# Binder design review: an Actinomycetota cupin type-2 domain-containing protein

Target sequence: MTEPADAHRTIRLGPRQTLTVLSSTPDALELECVWQPGTPPPTHWHPTQHEHFDVLEGELTVVLDGDQRVLAAGDALDIPPRTAHRMWNAGSDPCRASWTVRPAERTEELFRTMARRPGPLAKLGVLWRFRNELRLGSPRR

Starting minibinder: MSEKEKEEKELRKEILELLKSMGFPMTEEDLKRMMVHFFGEEPYPLSPADVKRASKTVRRHKRR

Folding the sequences together gives this model.
């Protein structure tokens, strides 16, 4: 059995968000995420996945089904499937949290695909290909 | 409104229709946020030809 190369554990999802993959099995994708200060992203949701966050450092602003709150170090959040949400760091210091996605599905592949910075047309293809992991907007009902 | 502004407005509408057909209906304000956070710096990094090509691909794969 061969261990994967450690150089590939980090995923730079964008200029304000860096992920470290801690564990990746079909049952769960376990990450540590750092949010740099930024602005609110568009709302999104997941058809089948549950997400759990534990804030370890800094503060994270979350809108969950239209309800805004701020999570600080020691706070946790569960986001059920089909629940509209968005999150960002509205503060002035980095925010760090653990982040678990259950089941994992193809979410790591989605993140690594986006991190390769595909061209704009290819990014639309990524949204389409991974529409069962990620949907923009809000679910009906 | 200049000819260029008309073309950009029309392109914006085409992008919104494409996104709606992919299951992502949104307003023009939501499009602006998406372009910043998902597509980078350019408000419209896609050409009209790119949008037409993407629309054709989505229609080919769409199940309803």

All structures and binding outcomes here are computed predictions, with no experimental measurements behind them.

## Helices 2 and 3 and the first loop

Variant F38L/D50E/A54N behaved as a severely compromised binder in the prediction, so the starting design remained the incumbent. Binder F38 had rested against target M114, K123 and L127, while on helix 3, D50 met target L121 and A54 grazed L121 and L124. The mutant could not be placed reliably on the target. A polar asparagine beside those leucines may have been costly, but the edits could not be separated.

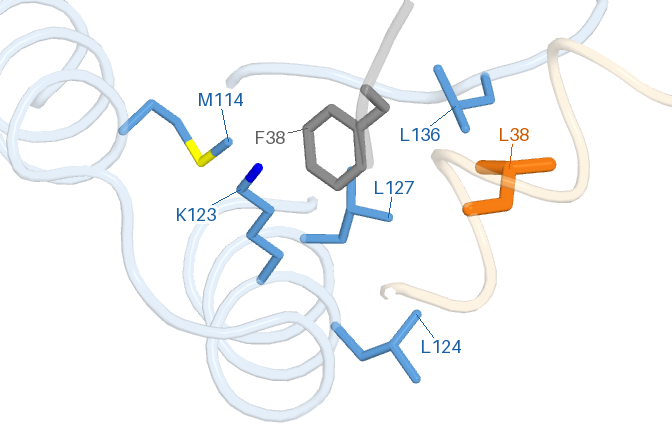
F38L near target M114, K123 and L127, with the variant laid onto the earlier pose (old side chain gray, new one orange, target residues blue). Only one of the repeated predictions is pictured each time, with dashes for its possible hydrogen bonds; the text follows the consensus of the predictions, so the two can differ.

With P25N, the binder likely ranked above the incumbent, and the mutant replaced it. The loop proline had made no lasting contact. N25 lay against target R140 and formed a hydrogen bond between its own backbone and that of target S138. Proline lacks an amide hydrogen and restricts the chain, so removing it plausibly let the two loops pair.

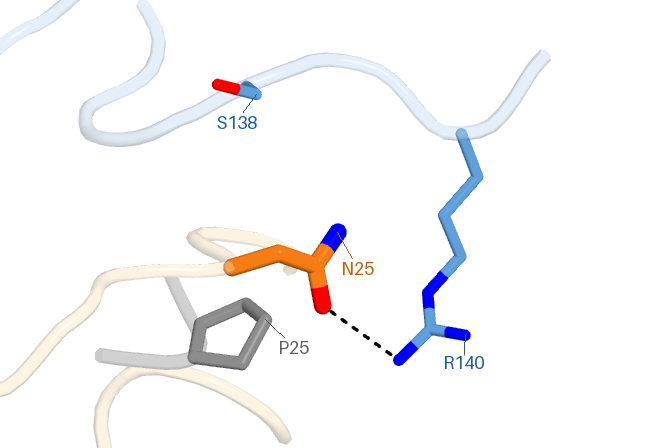
P25N with target S138 and R140.

In the M22F/R33A/F38I mutant, the predicted bond with the target was stronger, and all three edits were kept. On helix 1, F22 retained the methionine's contacts with target L127 and W128. On helix 2, I38 held on to target L136 and a backbone hydrogen bond with K123. Binder R33 had sat close to the like-charged target R86; A33 still touched target P41 and P42, and binder E29 gained a salt bridge with R86. Relief of repulsion was a reasonable explanation, though R33A was never tested alone.

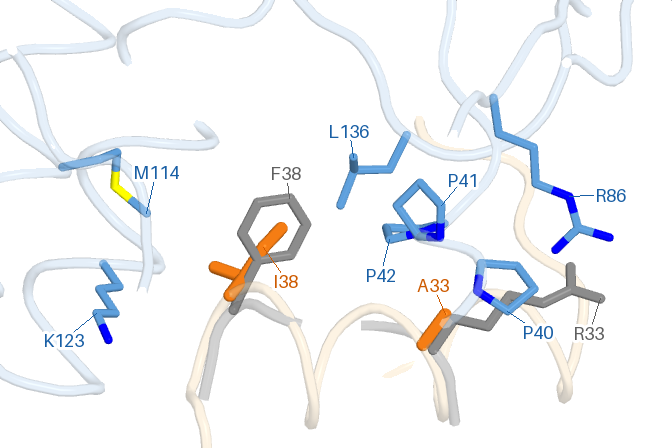
R33A and F38I with target P40, P41, P42, R86, K123 and L136.

Introducing M26F/E29D brought a steep decline in predicted binding, and both edits were dropped. In the first loop, F26 touched target L136 as methionine had, but D29 lost the salt bridge to target R86. Aspartate may have been too short to reach, or the rigid ring may have fitted poorly.

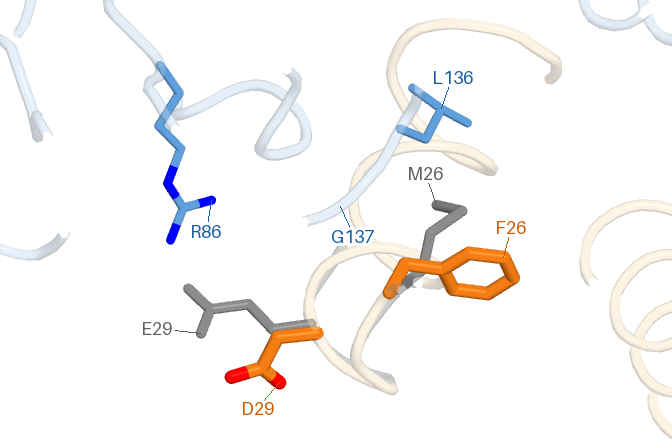
M26F and E29D with target R86, L136 and G137.

## The second loop and helix 1

Variant L19M/E42N was modelled as an improved binder and became the incumbent. Position 19 on helix 1 only brushed target L124 with either side chain. In the second loop, binder E42 had lacked a stable partner, whereas N42 nestled against target P120 and K123 and hydrogen-bonded to the lysine. Binder A54 also settled onto target L124. The shorter loop residue seemed the likelier contributor.

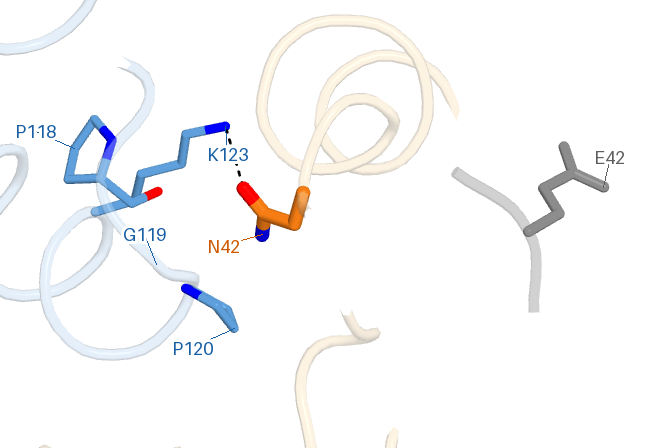
E42N near target P120 and K123, with the old binder laid onto the new pose.

With F22M/M26V/D50L, the binder likely ranked below the incumbent, which stayed. M22 and V26 kept their predecessors' partners, and L50 added target P120 to its contact with L121. However, binder N42 lost its hydrogen bond to target K123, and binder F39 and E41 parted from target L127 and P15, respectively. The extra hydrophobic contact apparently did not compensate.

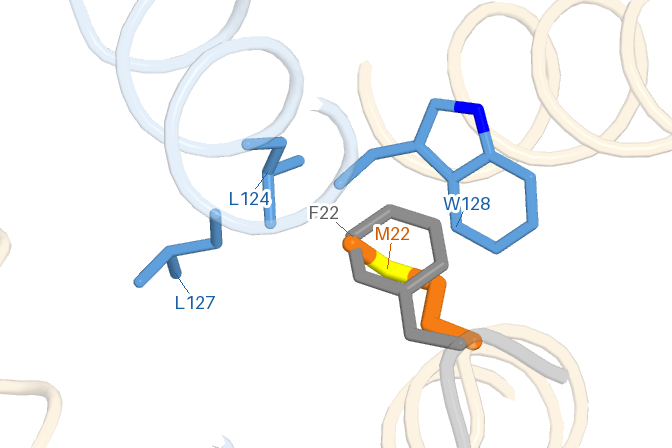
F22M with target L124, L127 and W128.

In the E41I mutant, the computed bond with the target was weaker, and the edit was discarded. Binder E41, in the second loop, had touched target P15 and formed a salt bridge with R117. Isoleucine found no steady partner, and neighboring N42 lost its contact with target P120 and its hydrogen bond to K123. This suggested that an acid at 41 helped seat the loop against a basic surface.

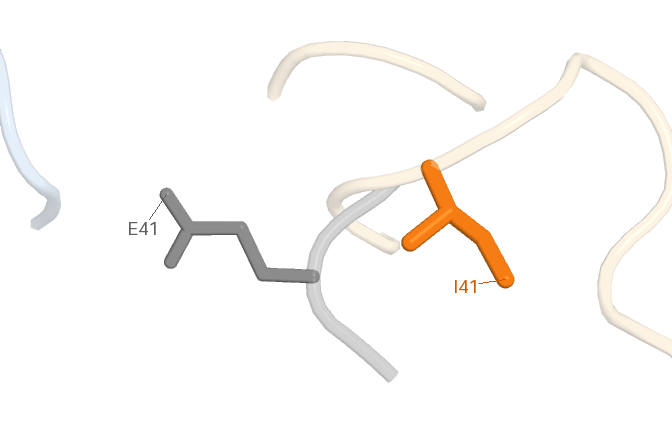
E41I, with the old binder laid onto the new pose and no target residue close enough to draw.

## The contact faces of helices 2 and 3

Introducing M34F/H37N produced a large drop in predicted binding, leaving the incumbent in place. Binder H37 had hydrogen-bonded to target T39 and the P40 backbone while lying along P40, P41 and P42; N37 made only glancing contacts. F34 reached beyond target L136 to L124 and L127, while binder I38 lost L136 and binder F39 lost K123 and L124. Either lost hydrogen bonds or crowding by the ring could have been responsible.

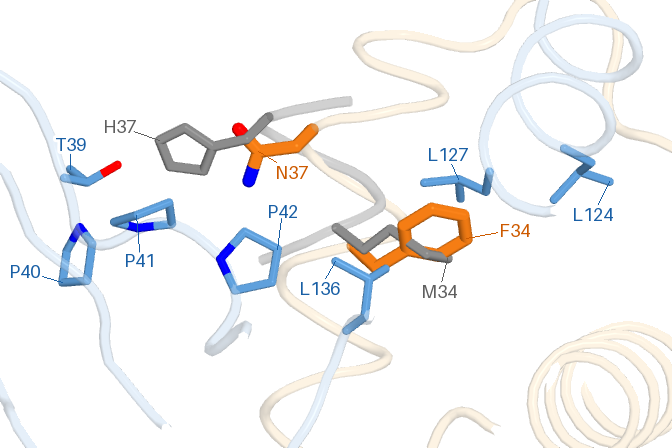
H37N and M34F with target T39, P40, P42, L124, L127 and L136.

Variant A54P/H61M came out as a badly compromised binder in the model and was rejected. On helix 3, A54 had met target L124 and H61 had met W128. Neither replacement held a contact, the pose shifted, and binder L18 and F22 lost target L124 and L127, respectively. Proline probably distorted the helix, although losing the histidine ring may also have mattered.

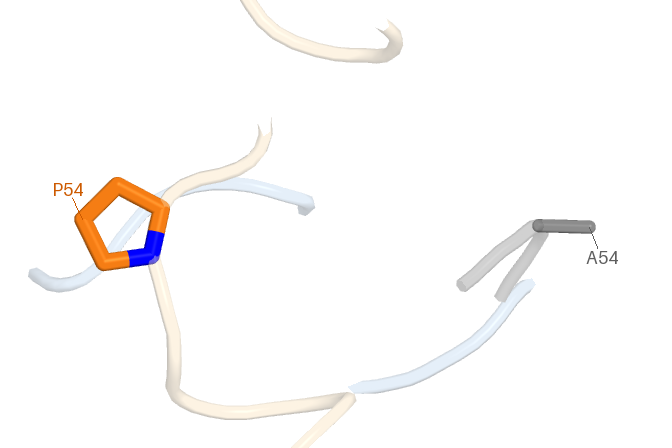
A54P, with the old binder laid onto the new pose and no target residue near enough to show.

## Around target K123, L127 and L136

With F22M/N42D, the binder likely ranked above the incumbent, and both edits were carried forward. The restored M22 touched target L127 and W128 just as phenylalanine had. Binder D42 stayed against target P120 and turned the hydrogen bond with K123 into a salt bridge. Binder D30 and M34 also gained contacts with target T43 and P42, respectively. Charge pairing may have helped, but its share was not isolated.

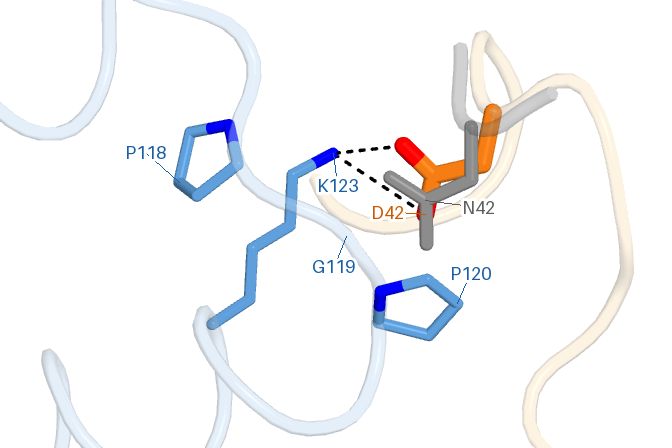
N42D with target P118, G119, P120 and K123.

In the M34F/V36E mutant, the predicted bond was far weaker, so neither edit was kept. Position 36 on helix 2 had no lasting target contact before or after. F34 added target L127 to the methionine's P42 and L136, but binder I38 again lost L136, and binder L18 and A54 lost L124. The ring appeared to gain contact at its neighbors' expense.

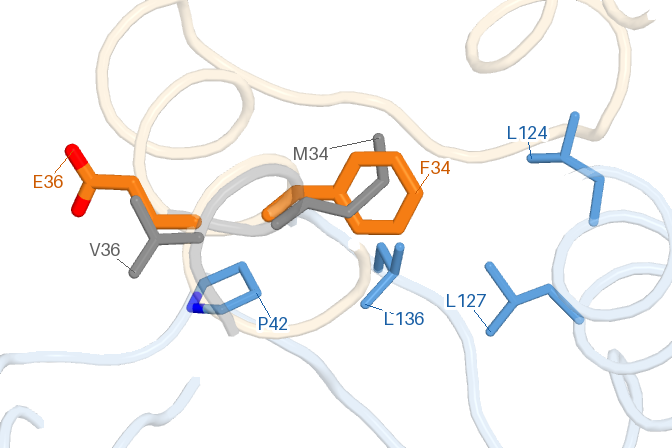
M34F and V36E with target P42, L124, L127 and L136.

Introducing M34F/D42N also caused a sharp fall in computed binding, and the incumbent stood. F34 touched target L124, L127 and L136 but gave up P42, while binder N42 kept target P120 without the K123 salt bridge. Binder L18, F24 and H37 each lost a partner. M34F had now accompanied a large loss alongside three different edits, which pointed to the phenylalanine as a poor fit.

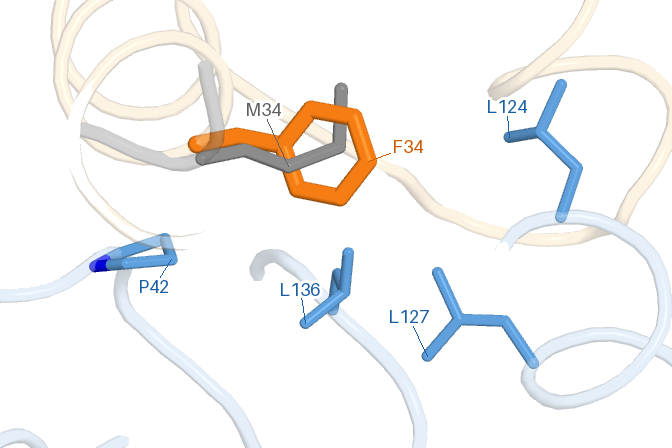
M34F with target P42, L124, L127 and L136.

Variant F24H/E41D was predicted to behave much like the incumbent and was not adopted. In the first loop, H24 retained target L127, R135 and L136, lost R131, and added hydrogen bonds to the L127 and L136 backbones. Binder D41 exchanged contact with target P15 for salt bridges with R117 and K123. These polar gains may have been offset by losses at binder D30, M34 and I38.

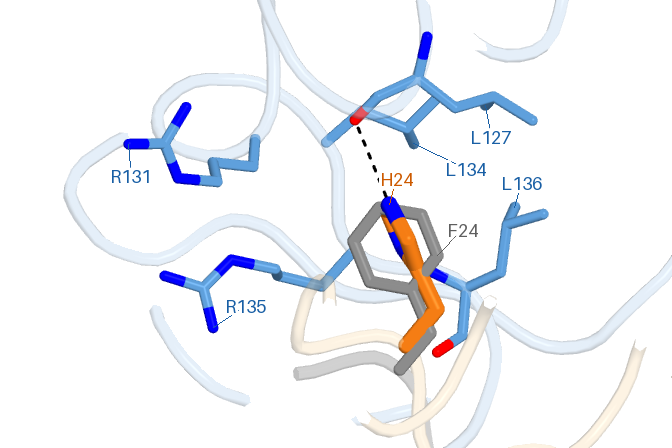
F24H with target L127, R131, L134, R135 and L136.

With M26V/D42N/T57A, the binder likely ranked below the incumbent, and the mutant was set aside. V26 still touched target L136, binder N42 replaced the K123 salt bridge with a hydrogen bond, and position 57 on helix 3 stayed clear of the target. The contacts offered no clear cause, though M26V had now appeared in two weaker mutants.

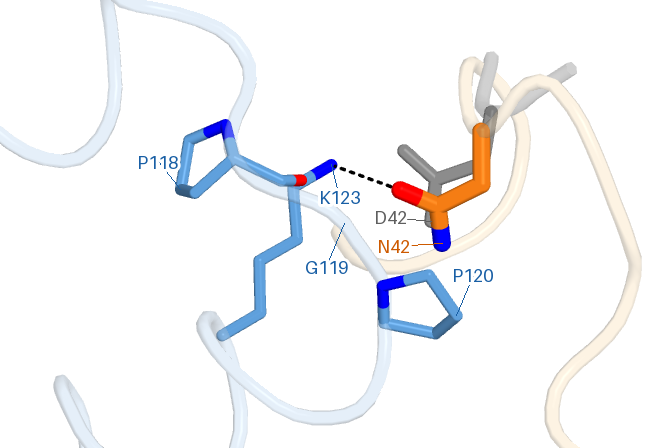
D42N with target P118, G119, P120 and K123.

## The target's proline stretch and its P120–W128 helix

In the V36E/H37N mutant, the modelled bond was about as strong as in the incumbent, which was retained. E36 again found no steady partner. Binder N37 kept a hydrogen bond to the target P40 backbone but lost the histidine's bonds to T39 and its packing along the prolines. Those interactions were apparently dispensable here.

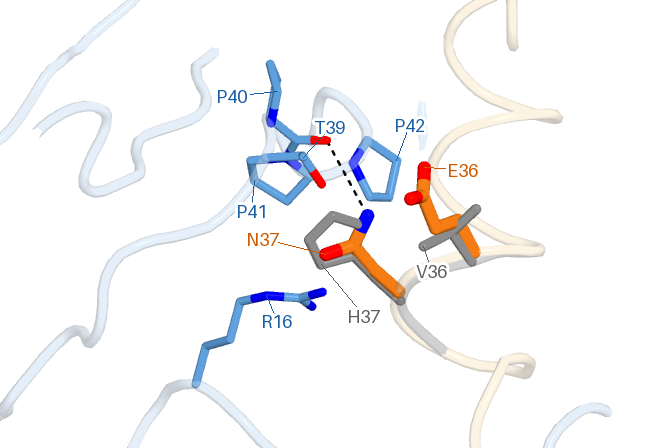
H37N and V36E with target R16, T39, P40, P41 and P42.

Introducing H37N alone gave no appreciable shift in predicted binding, and the incumbent stayed. N37 again bonded to the target P40 backbone, this time also touching P41. Tolerance of this edit and of V36E strengthened the inference that M34F had driven the large losses in the mutants containing them.

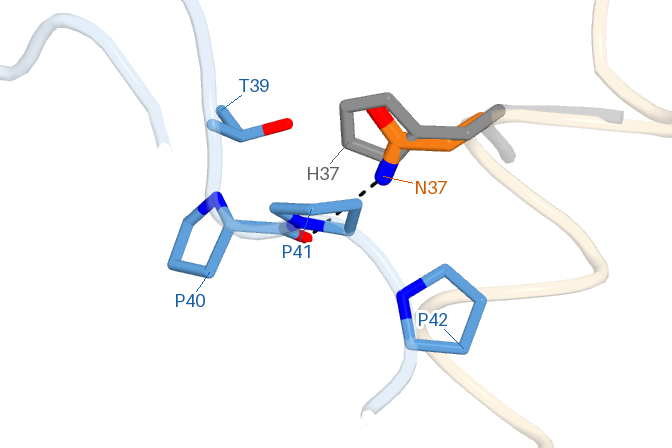
H37N with target T39, P40, P41 and P42.

Variant D42N/V58I was computed to be roughly equivalent to the incumbent and did not replace it. On helix 3, I58 met target W128 as valine had. Binder N42 lost the salt bridge but lay against target P120 and K123, hydrogen-bonding to K123 and the P118 backbone. A well-placed neutral side chain could seemingly stand in for the charge.

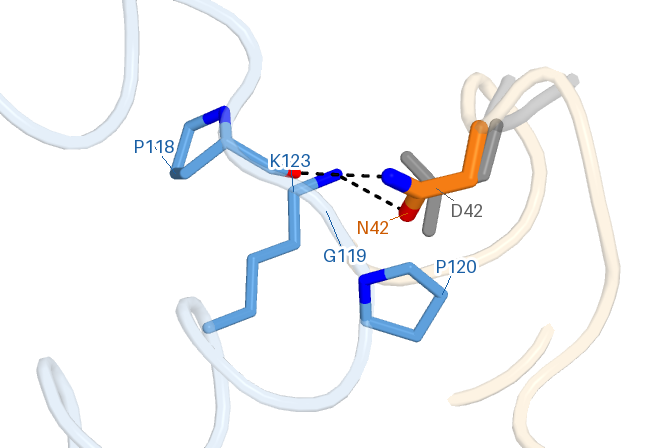
D42N with target P118, G119, P120 and K123.

## What the target wants

The best design was the F22M/N42D mutant, which differed from the start by L19M/P25N/R33A/F38I/E42D. It was predicted to bind far better than the starting design, with a confidently modelled interface.

Final sequence: MSEKEKEEKELRKEILELMKSMGFNMTEEDLKAMMVHIFGEDPYPLSPADVKRASKTVRRHKRR

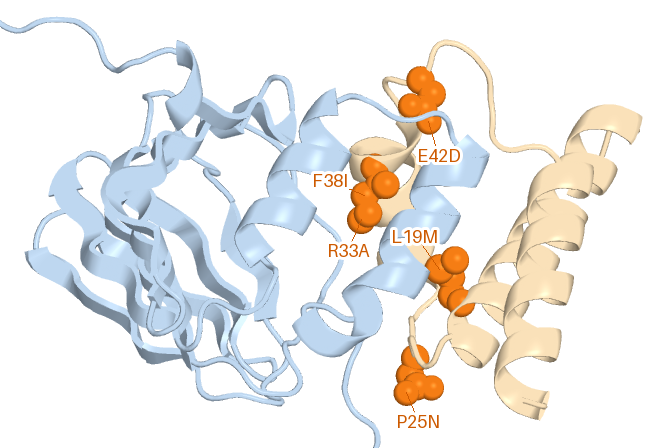
The final complex, with the target pale blue, the binder pale orange and side chains that differ from the start as orange spheres.

The predictions favored largely hydrophobic cover over target P120, L121, L124, L127, W128 and L136. Binder L18, M22, F24, M26, M34, I38, F39, L46, A54 and V58 supplied it, with H61 also against W128. Position 22 accepted methionine or phenylalanine, and histidine at 24 was tolerated alongside E41D. Flexible methionine looked preferable at 26 and especially at 34.

Around that core, the models favored binder N25 pairing with the target S138 backbone, and E29 reaching target R86 with a small, uncharged residue at 33. They preferred an acid at binder 41 and a short polar residue, aspartate or asparagine, at 42 beside target K123. At binder 37, either histidine or asparagine could bond to the target P40 backbone.

The predictions argued against phenylalanine at 34 and isoleucine at 41. More tentatively, because the edits came in combination, they disfavored replacing M26, shortening E29, placing positive charge near target R86, and putting proline or asparagine at 54.